Biochemist: The target is a chromosome segregation ATPase from Gammaproteobacteria: MTEKEVSEALFNLRKEIEQLSSADSETRVRLETLLADLERQLEASEDEHQLHLIEDLKEAISQFEVEHPRITGILNELMVALSNLGI

The starting antibody Fv, numbered sequentially along each chain, is: VH: QVQLVQSGAEVKKPGSSVKVSCKASGGYFLLYAFSWVRQAPGQGLEYLGWILAFAGETKYNEKFKGRVTITADKSTSTAYMELSSLRSEDTAVYYCARSVPVLGYNGGSLPYWGQGTMVTVSS VL: DVVMTQSPLSLPVTLGQPASISCRSSQSVLYYDLYSFLYWFQQRPGQSPRRLIYKASNRSSGVPDRFSGSGSGTDFTLKISRVEAEDVGVYYCMQSLQFPHTFGQGTKLEIK

Structure prediction before any mutation:
Amino acid sequence: MTEKEVSEALFNLRKEIEQLSSADSETRVRLETLLADLERQLEASEDEHQLHLIEDLKEAISQFEVEHPRITGILNELMVALSNLGI
Amino acid sequence: QVQLVQSGAEVKKPGSSVKVSCKASGGYFLLYAFSWVRQAPGQGLEYLGWILAFAGETKYNEKFKGRVTITADKSTSTAYMELSSLRSEDTAVYYCARSVPVLGYNGGSLPYWGQGTMVTVSS
Amino acid sequence: DVVMTQSPLSLPVTLGQPASISCRSSQSVLYYDLYSFLYWFQQRPGQSPRRLIYKASNRSSGVPDRFSGSGSGTDFTLKISRVEAEDVGVYYCMQSLQFPHTFGQGTKLEIK
């Protein structure tokens, strides 16, 4: 169930990034950097590096809260889903 | 540890089908994309397609469209690739690979590979 | 399909010496202005491929720092600063920006 929620949130986040205009290049860079880090940590799947996913998401949420409420909502859903997996 | 363990070698006749399994352990099966790549003897690597384990969505290399079917079974944490209407040029080692599809839901960057399954098609 | 062209196809190297492998794509594999979806794999004799480099220049976990990747857009290079006996095998570049993922022809690295 929660794996399903993580996968759905990641898919939705990618779709939101694809919809960013060229004028949002700074936002795109920040989000793509976050996604690259999440991908790397999730690839490891079983080691201590997964301990930083929640902290990274909390930081990202605070960075985007005012400017991008839809993206912030998806990041929060992702954070909750990962926490429920025990990450 | 992440492990992808594939089914054993197969010898097939032209015109038949083969179904190769790829059992995944480690991580969270539904988070991943599973890709299939083949390598004919002495040759390079050729991409067949991917499946998103959560959604069941697939994409196939047009070279193999109509002959390749990729599936996933979450209850057994196993991905499958079936190749039909086999020809002698389908003789190859078939690999499964696992990716997180966050940045590339096109099957991703292939950080983890199975051990390969030799499929020999001979008359 | 994006065509990936490697050179050289055969690379005999003396132990301890550097090695360099080129990969060129028929179209840019640069994703926006962020990074190139370009990867390097090592296949030791009798083994499965192993990802060495992702997004042109990032080493995968457990890959020695003597391996480095560089380049952007269409021209990419894999370098091994000091070749060791365990580096024998075939090296492939791959792009994932456009489906299907496509690989270079492979570069066979051998010890002279």

Structural biologist: Every structure and binding effect here is a computational prediction, not a measurement.

Biochemist: Assume heavy R98H and L103M are introduced. Is binding predicted to drop?

Structural biologist: No, it's predicted to stay level, so the start remains the running best. Heavy His98 loses arginine's hydrogen bond to the target Glu43 backbone. Heavy Leu103 rests against target Leu35, Ala36 and Glu39, whereas methionine only grazes that helix. New contacts, including a hydrogen bond from heavy Ser109 to target Glu43, may compensate.

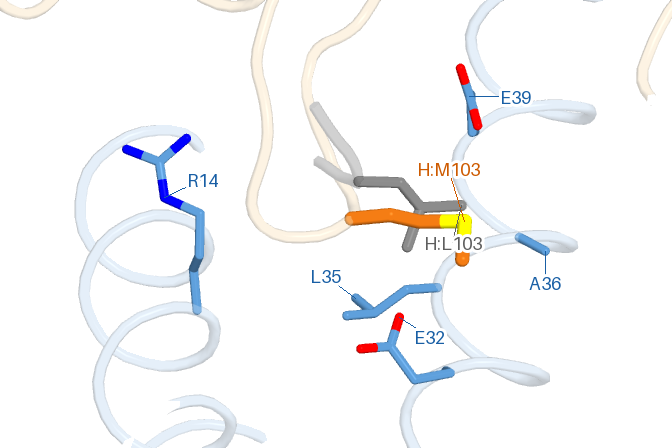
Heavy L103M, old side chain gray and new orange, with target Leu35, Ala36 and Glu39 in blue. These views use one predicted model apiece and draw its polar contacts as dashes; a bond that most other predictions lack is treated as absent in the text.

Biochemist: Does the mutant with heavy Y28R and light L34I outperform the running best?

Structural biologist: Yes, by a large predicted margin, and both swaps carry forward. Heavy Arg28 keeps tyrosine's contacts with target Glu3 and Leu85, loses Ile87 and adds a backbone hydrogen bond to Glu3, whose negative charge may suit arginine. Light Ile34 meets the same residues as leucine, and heavy Phe54 gains target Phe11. Neither swap can be credited alone.

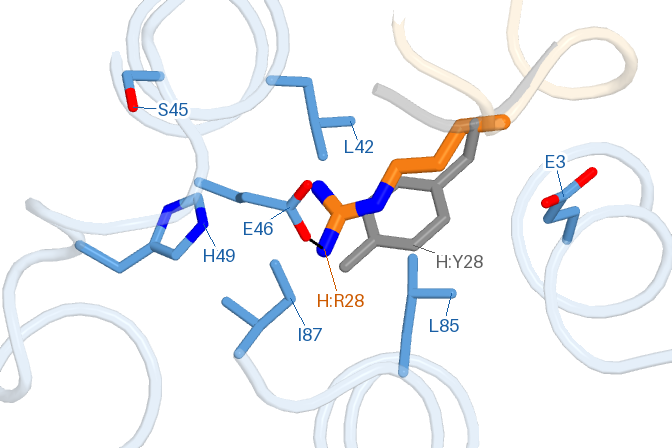
Heavy Y28R with target Glu3, Leu85 and Ile87.

Biochemist: Is the light Y31R and Y35V mutant worse at binding?

Structural biologist: Yes, it's predicted to be far worse. Both tyrosines lie against target Glu32 and hydrogen-bond to it. Losing that grip may be responsible, but the mutant can't be placed reliably, so its contacts are unknown.

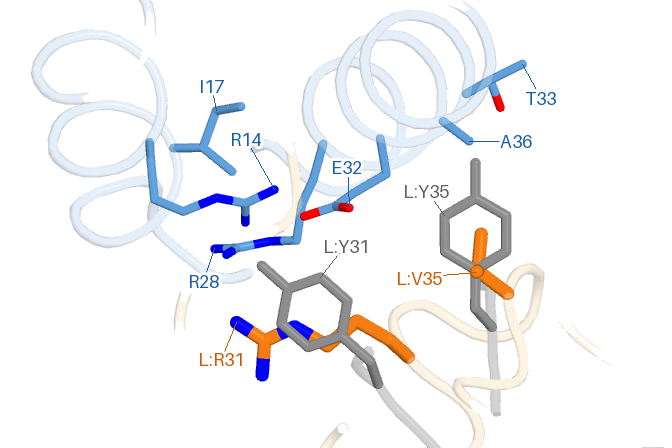
Light Y31R and Y35V with target Arg14, Glu32 and Ala36.

Biochemist: Does binding get worse or better with heavy R98Y and V102Q?

Structural biologist: Much worse, the prediction says. Heavy position 98 only brushes target Glu43 either way. Heavy Val102 contacts target Leu10 and Glu39, with a backbone hydrogen bond to Arg14; glutamine hydrogen-bonds to Glu39 but loses the other two. A polar amide probably suits this partly hydrophobic spot poorly.

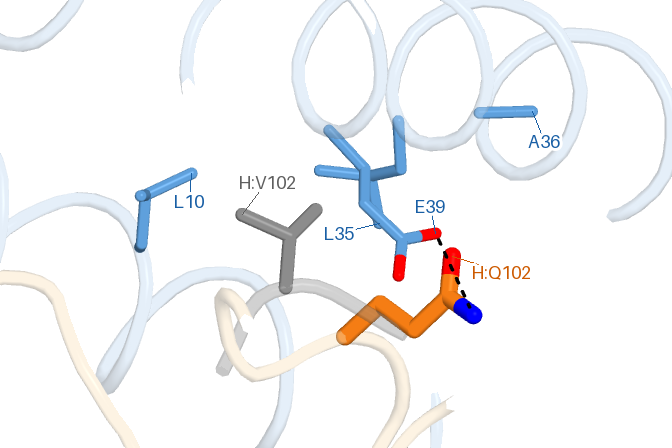
Heavy V102Q with target Leu10, Leu35 and Glu39.

Biochemist: Suppose heavy E57D joins light Y35F and Y54R. Does predicted binding drop?

Structural biologist: No, it's predicted to rise, and all three stay. Heavy Asp57 skims target Phe11, as glutamate does. Light Phe35 keeps tyrosine's packing against target Glu32 and Ala36 without its hydrogen bond. Light Arg54 replaces a marginal contact with a positive charge near target Arg40, normally unfavorable. These contacts don't explain the gain.

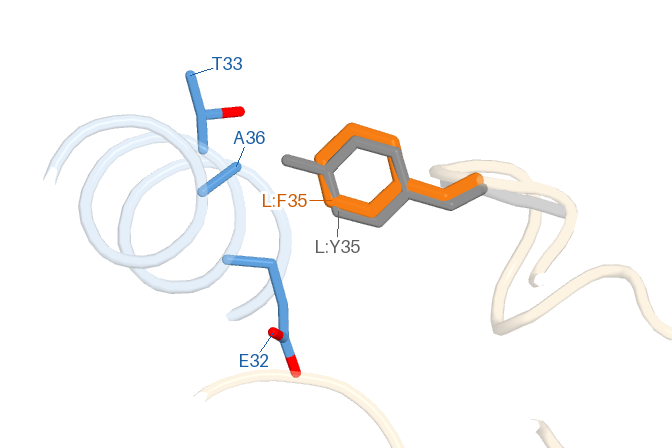
Light Y35F with target Glu32, Thr33 and Ala36.

Biochemist: Is it correct that heavy L30F with light Y32S beats the running best?

Structural biologist: No, it's predicted to fall far short. Heavy Phe30 loses leucine's backbone hydrogen bond to target Glu3. Light Tyr32 leans on target Arg28, which little serine hardly reaches. Packing against target Phe11 and Leu85 also suffers elsewhere, suggesting a broadly loosened fit.

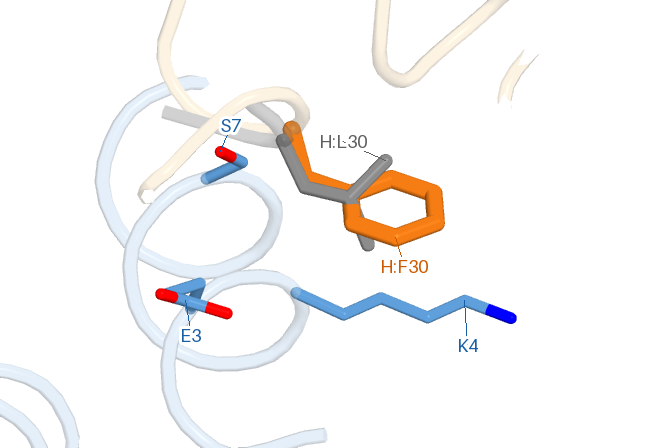
Heavy L30F with target Glu3, Lys4 and Ser7.

Biochemist: Is heavy F54L with light Y32R a weaker binder?

Structural biologist: Yes, much weaker as modelled. Heavy Phe54 spans target Lys4, Ser7, Glu8 and Phe11; leucine keeps only Lys4. Light Arg32 gains a salt bridge to target Glu32 but trades ring packing against target Arg28 for likely repulsion.

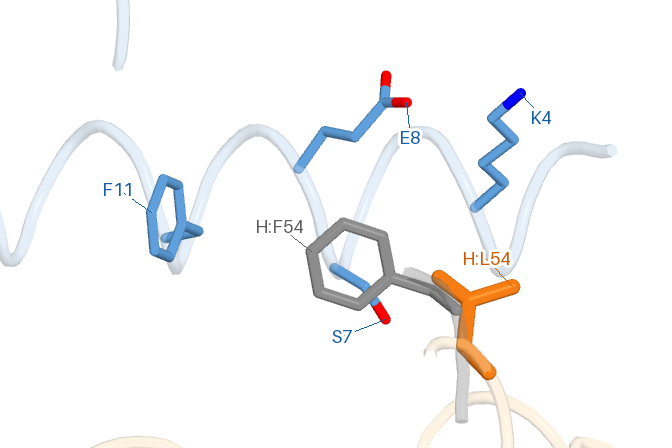
Heavy F54L with target Lys4, Ser7, Glu8 and Phe11.

Biochemist: Which way does binding move with heavy A55N and Y112T?

Structural biologist: It's expected to improve, making this the running best. Heavy Asn55 just reaches target Phe11, where alanine has no steady contact. Heavy Thr112 gives up tyrosine's hydrogen bond to the target Glu43 backbone. Neither change clearly accounts for the improvement.

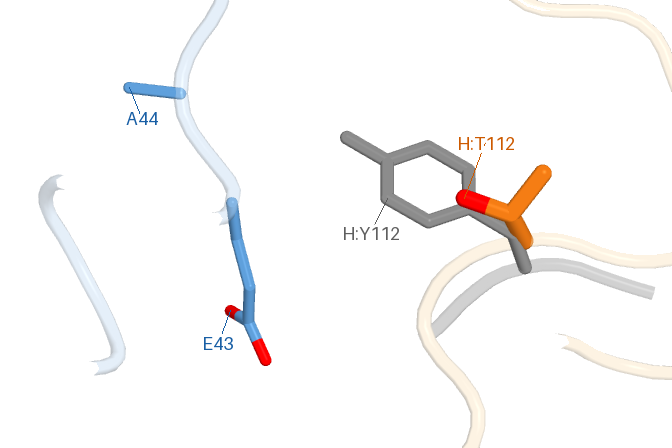
Heavy Y112T with target Glu43 and Ala44.

Biochemist: Assume heavy L30T and D57Y go in. Is binding expected to fall?

Structural biologist: Yes, it's predicted to fall. Heavy Thr30 retains the backbone hydrogen bond to target Ser7 but, perhaps because it is shorter, loses leucine's packing against Glu3 and Lys4. Heavy Tyr57 lacks aspartate's faint contact with target Phe11, and light Arg54 leaves target Arg40.

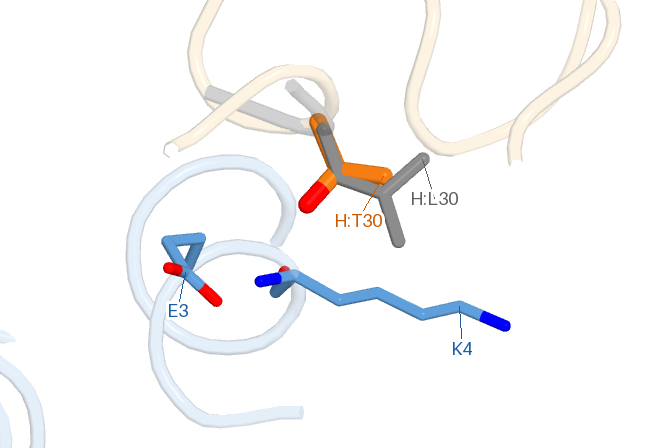
Heavy L30T with target Glu3 and Lys4.

Biochemist: Would you say heavy F54H with light I34Y outperforms the running best?

Structural biologist: No, its computed binding is far poorer. Heavy His54, smaller and more polar than phenylalanine, holds target Lys4 and Ser7 but drops Glu8 and Phe11. Light Tyr34 keeps target Val29 and Glu32 but loses isoleucine's contact with Arg28. Either loss could matter.

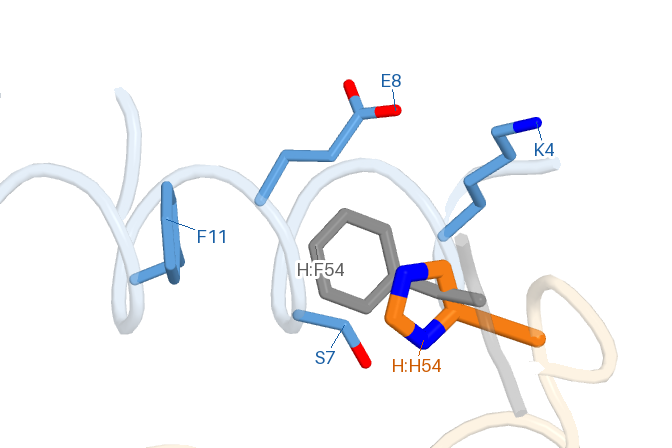
Heavy F54H with target Lys4, Ser7, Glu8 and Phe11.

Biochemist: Is the heavy L30Y and L31Q mutant worse?

Structural biologist: Yes, far worse in the prediction. Heavy Tyr30 preserves leucine's contacts. Heavy Gln31 gives up hydrophobic packing against target Val6 and only grazes Ser7 and Leu42, making it the likelier cause, though it isn't tested alone.

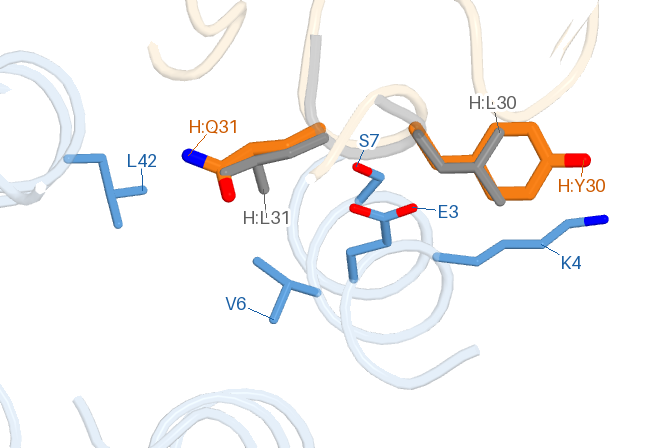
Heavy L30Y and L31Q with target Glu3, Val6 and Ser7.

Biochemist: Is binding better or worse with heavy L103F, G104N and Y105F?

Structural biologist: Neither, as modelled, so the running best stands. Heavy Phe103 keeps leucine's contacts and adds target Arg14, which heavy Asn104 meets more fully than glycine. Heavy position 105 stays peripheral with either ring. The loop apparently accepts extra bulk without benefiting.

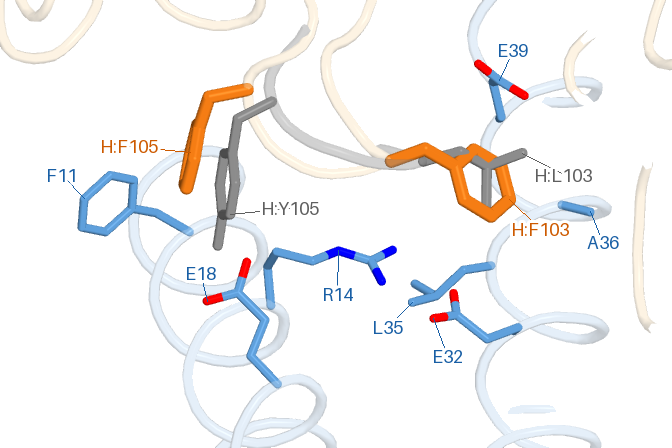
Heavy L103F and Y105F with target Arg14, Leu35 and Glu39.

Biochemist: Suppose heavy L52W accompanies light Y31E and S61N. Does binding drop?

Structural biologist: Yes, a steep drop is predicted. Heavy Trp52 keeps target Phe11 and adds Ser7, while light Asn61 newly brushes target Ala44 and Ser45. Light Glu31 loses tyrosine's hydrogen bond and packing with target Glu32, plausibly because the acids repel. Light Ile34 also lets go of target Arg28 and Glu32.

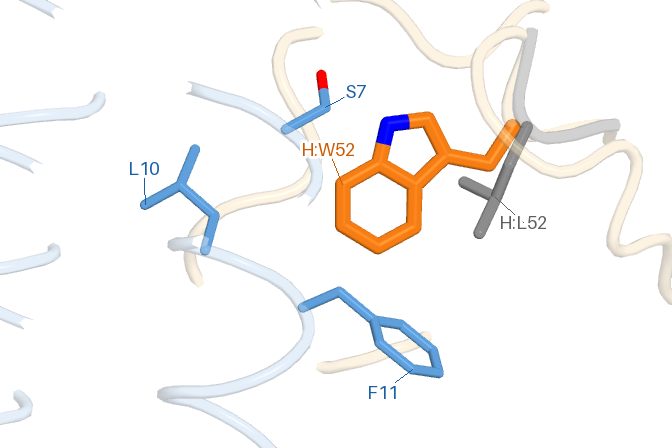
Heavy L52W with target Ser7, Leu10 and Phe11.

Biochemist: Is it fair to say heavy L31H with L52M beats the running best?

Structural biologist: No, it's predicted to trail badly. Heavy His31 keeps target Val6 and adds packing and a backbone hydrogen bond at Glu3. Heavy Met52 scarcely meets target Phe11, which leucine sits against. Weaker hydrophobic packing may outweigh the added bond.

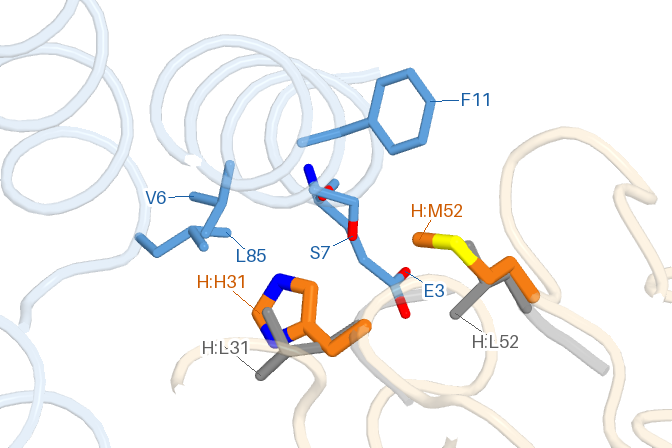
Heavy L31H and L52M with target Glu3, Val6 and Phe11.

Biochemist: Does the heavy V100L and N106L mutant bind less well?

Structural biologist: Yes, predicted binding is worse. Heavy Leu100 keeps valine's contact with target Leu42 and adds Glu39, while heavy position 106 has no steady partner either way. The contacts leave the decline unexplained.

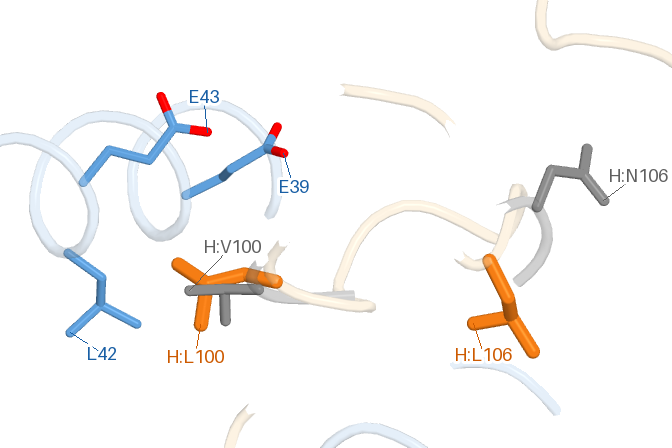
Heavy V100L and N106L with target Glu39, Leu42 and Glu43.

Biochemist: Which design ranks best overall?

Structural biologist: The one carrying heavy Y28R, A55N, E57D and Y112T with light L34I, Y35F and Y54R, predicted to bind far better than the start: VH: QVQLVQSGAEVKKPGSSVKVSCKASGGRFLLYAFSWVRQAPGQGLEYLGWILAFNGDTKYNEKFKGRVTITADKSTSTAYMELSSLRSEDTAVYYCARSVPVLGYNGGSLPTWGQGTMVTVSS VL: DVVMTQSPLSLPVTLGQPASISCRSSQSVLYYDIFSFLYWFQQRPGQSPRRLIRKASNRSSGVPDRFSGSGSGTDFTLKISRVEAEDVGVYYCMQSLQFPHTFGQGTKLEIK

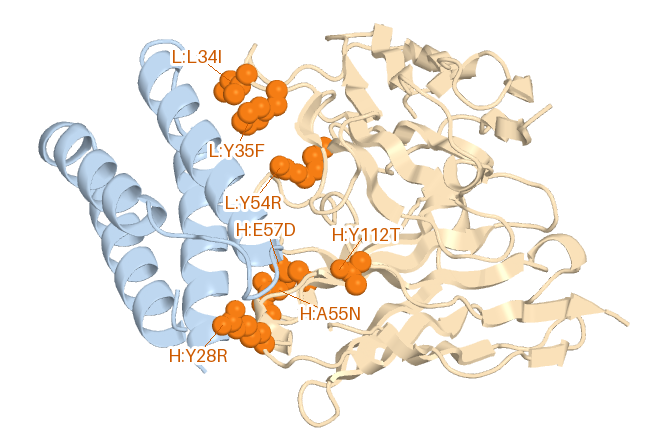
The final complex, target pale blue and binder pale orange, with side chains that differ from the start as orange spheres.

Biochemist: What does this target want from a binder?

Structural biologist: The swaps come in groups, so preferences at single positions are inferred. On the heavy chain, the predictions favor Arg28 beside target Leu85, then hydrophobic side chains along the helices: Leu30, Leu31, Leu52 and Phe54 over the target stretch from Glu3 to Phe11, Val100 against target Leu42, Val102 against target Leu10, and leucine or phenylalanine at 103 over target Leu35.

On the light chain, they favor Tyr31 hydrogen-bonding to target Glu32, with Tyr32, Ile34 and a ring at 35 covering target Arg28, Val29 and Glu32. Light Arg51, never varied, forms a salt bridge with target Glu43.

They disfavor polar replacements at heavy 30, 31 and 102, smaller side chains at heavy 54 or light 32, and charges at light 31 or 32.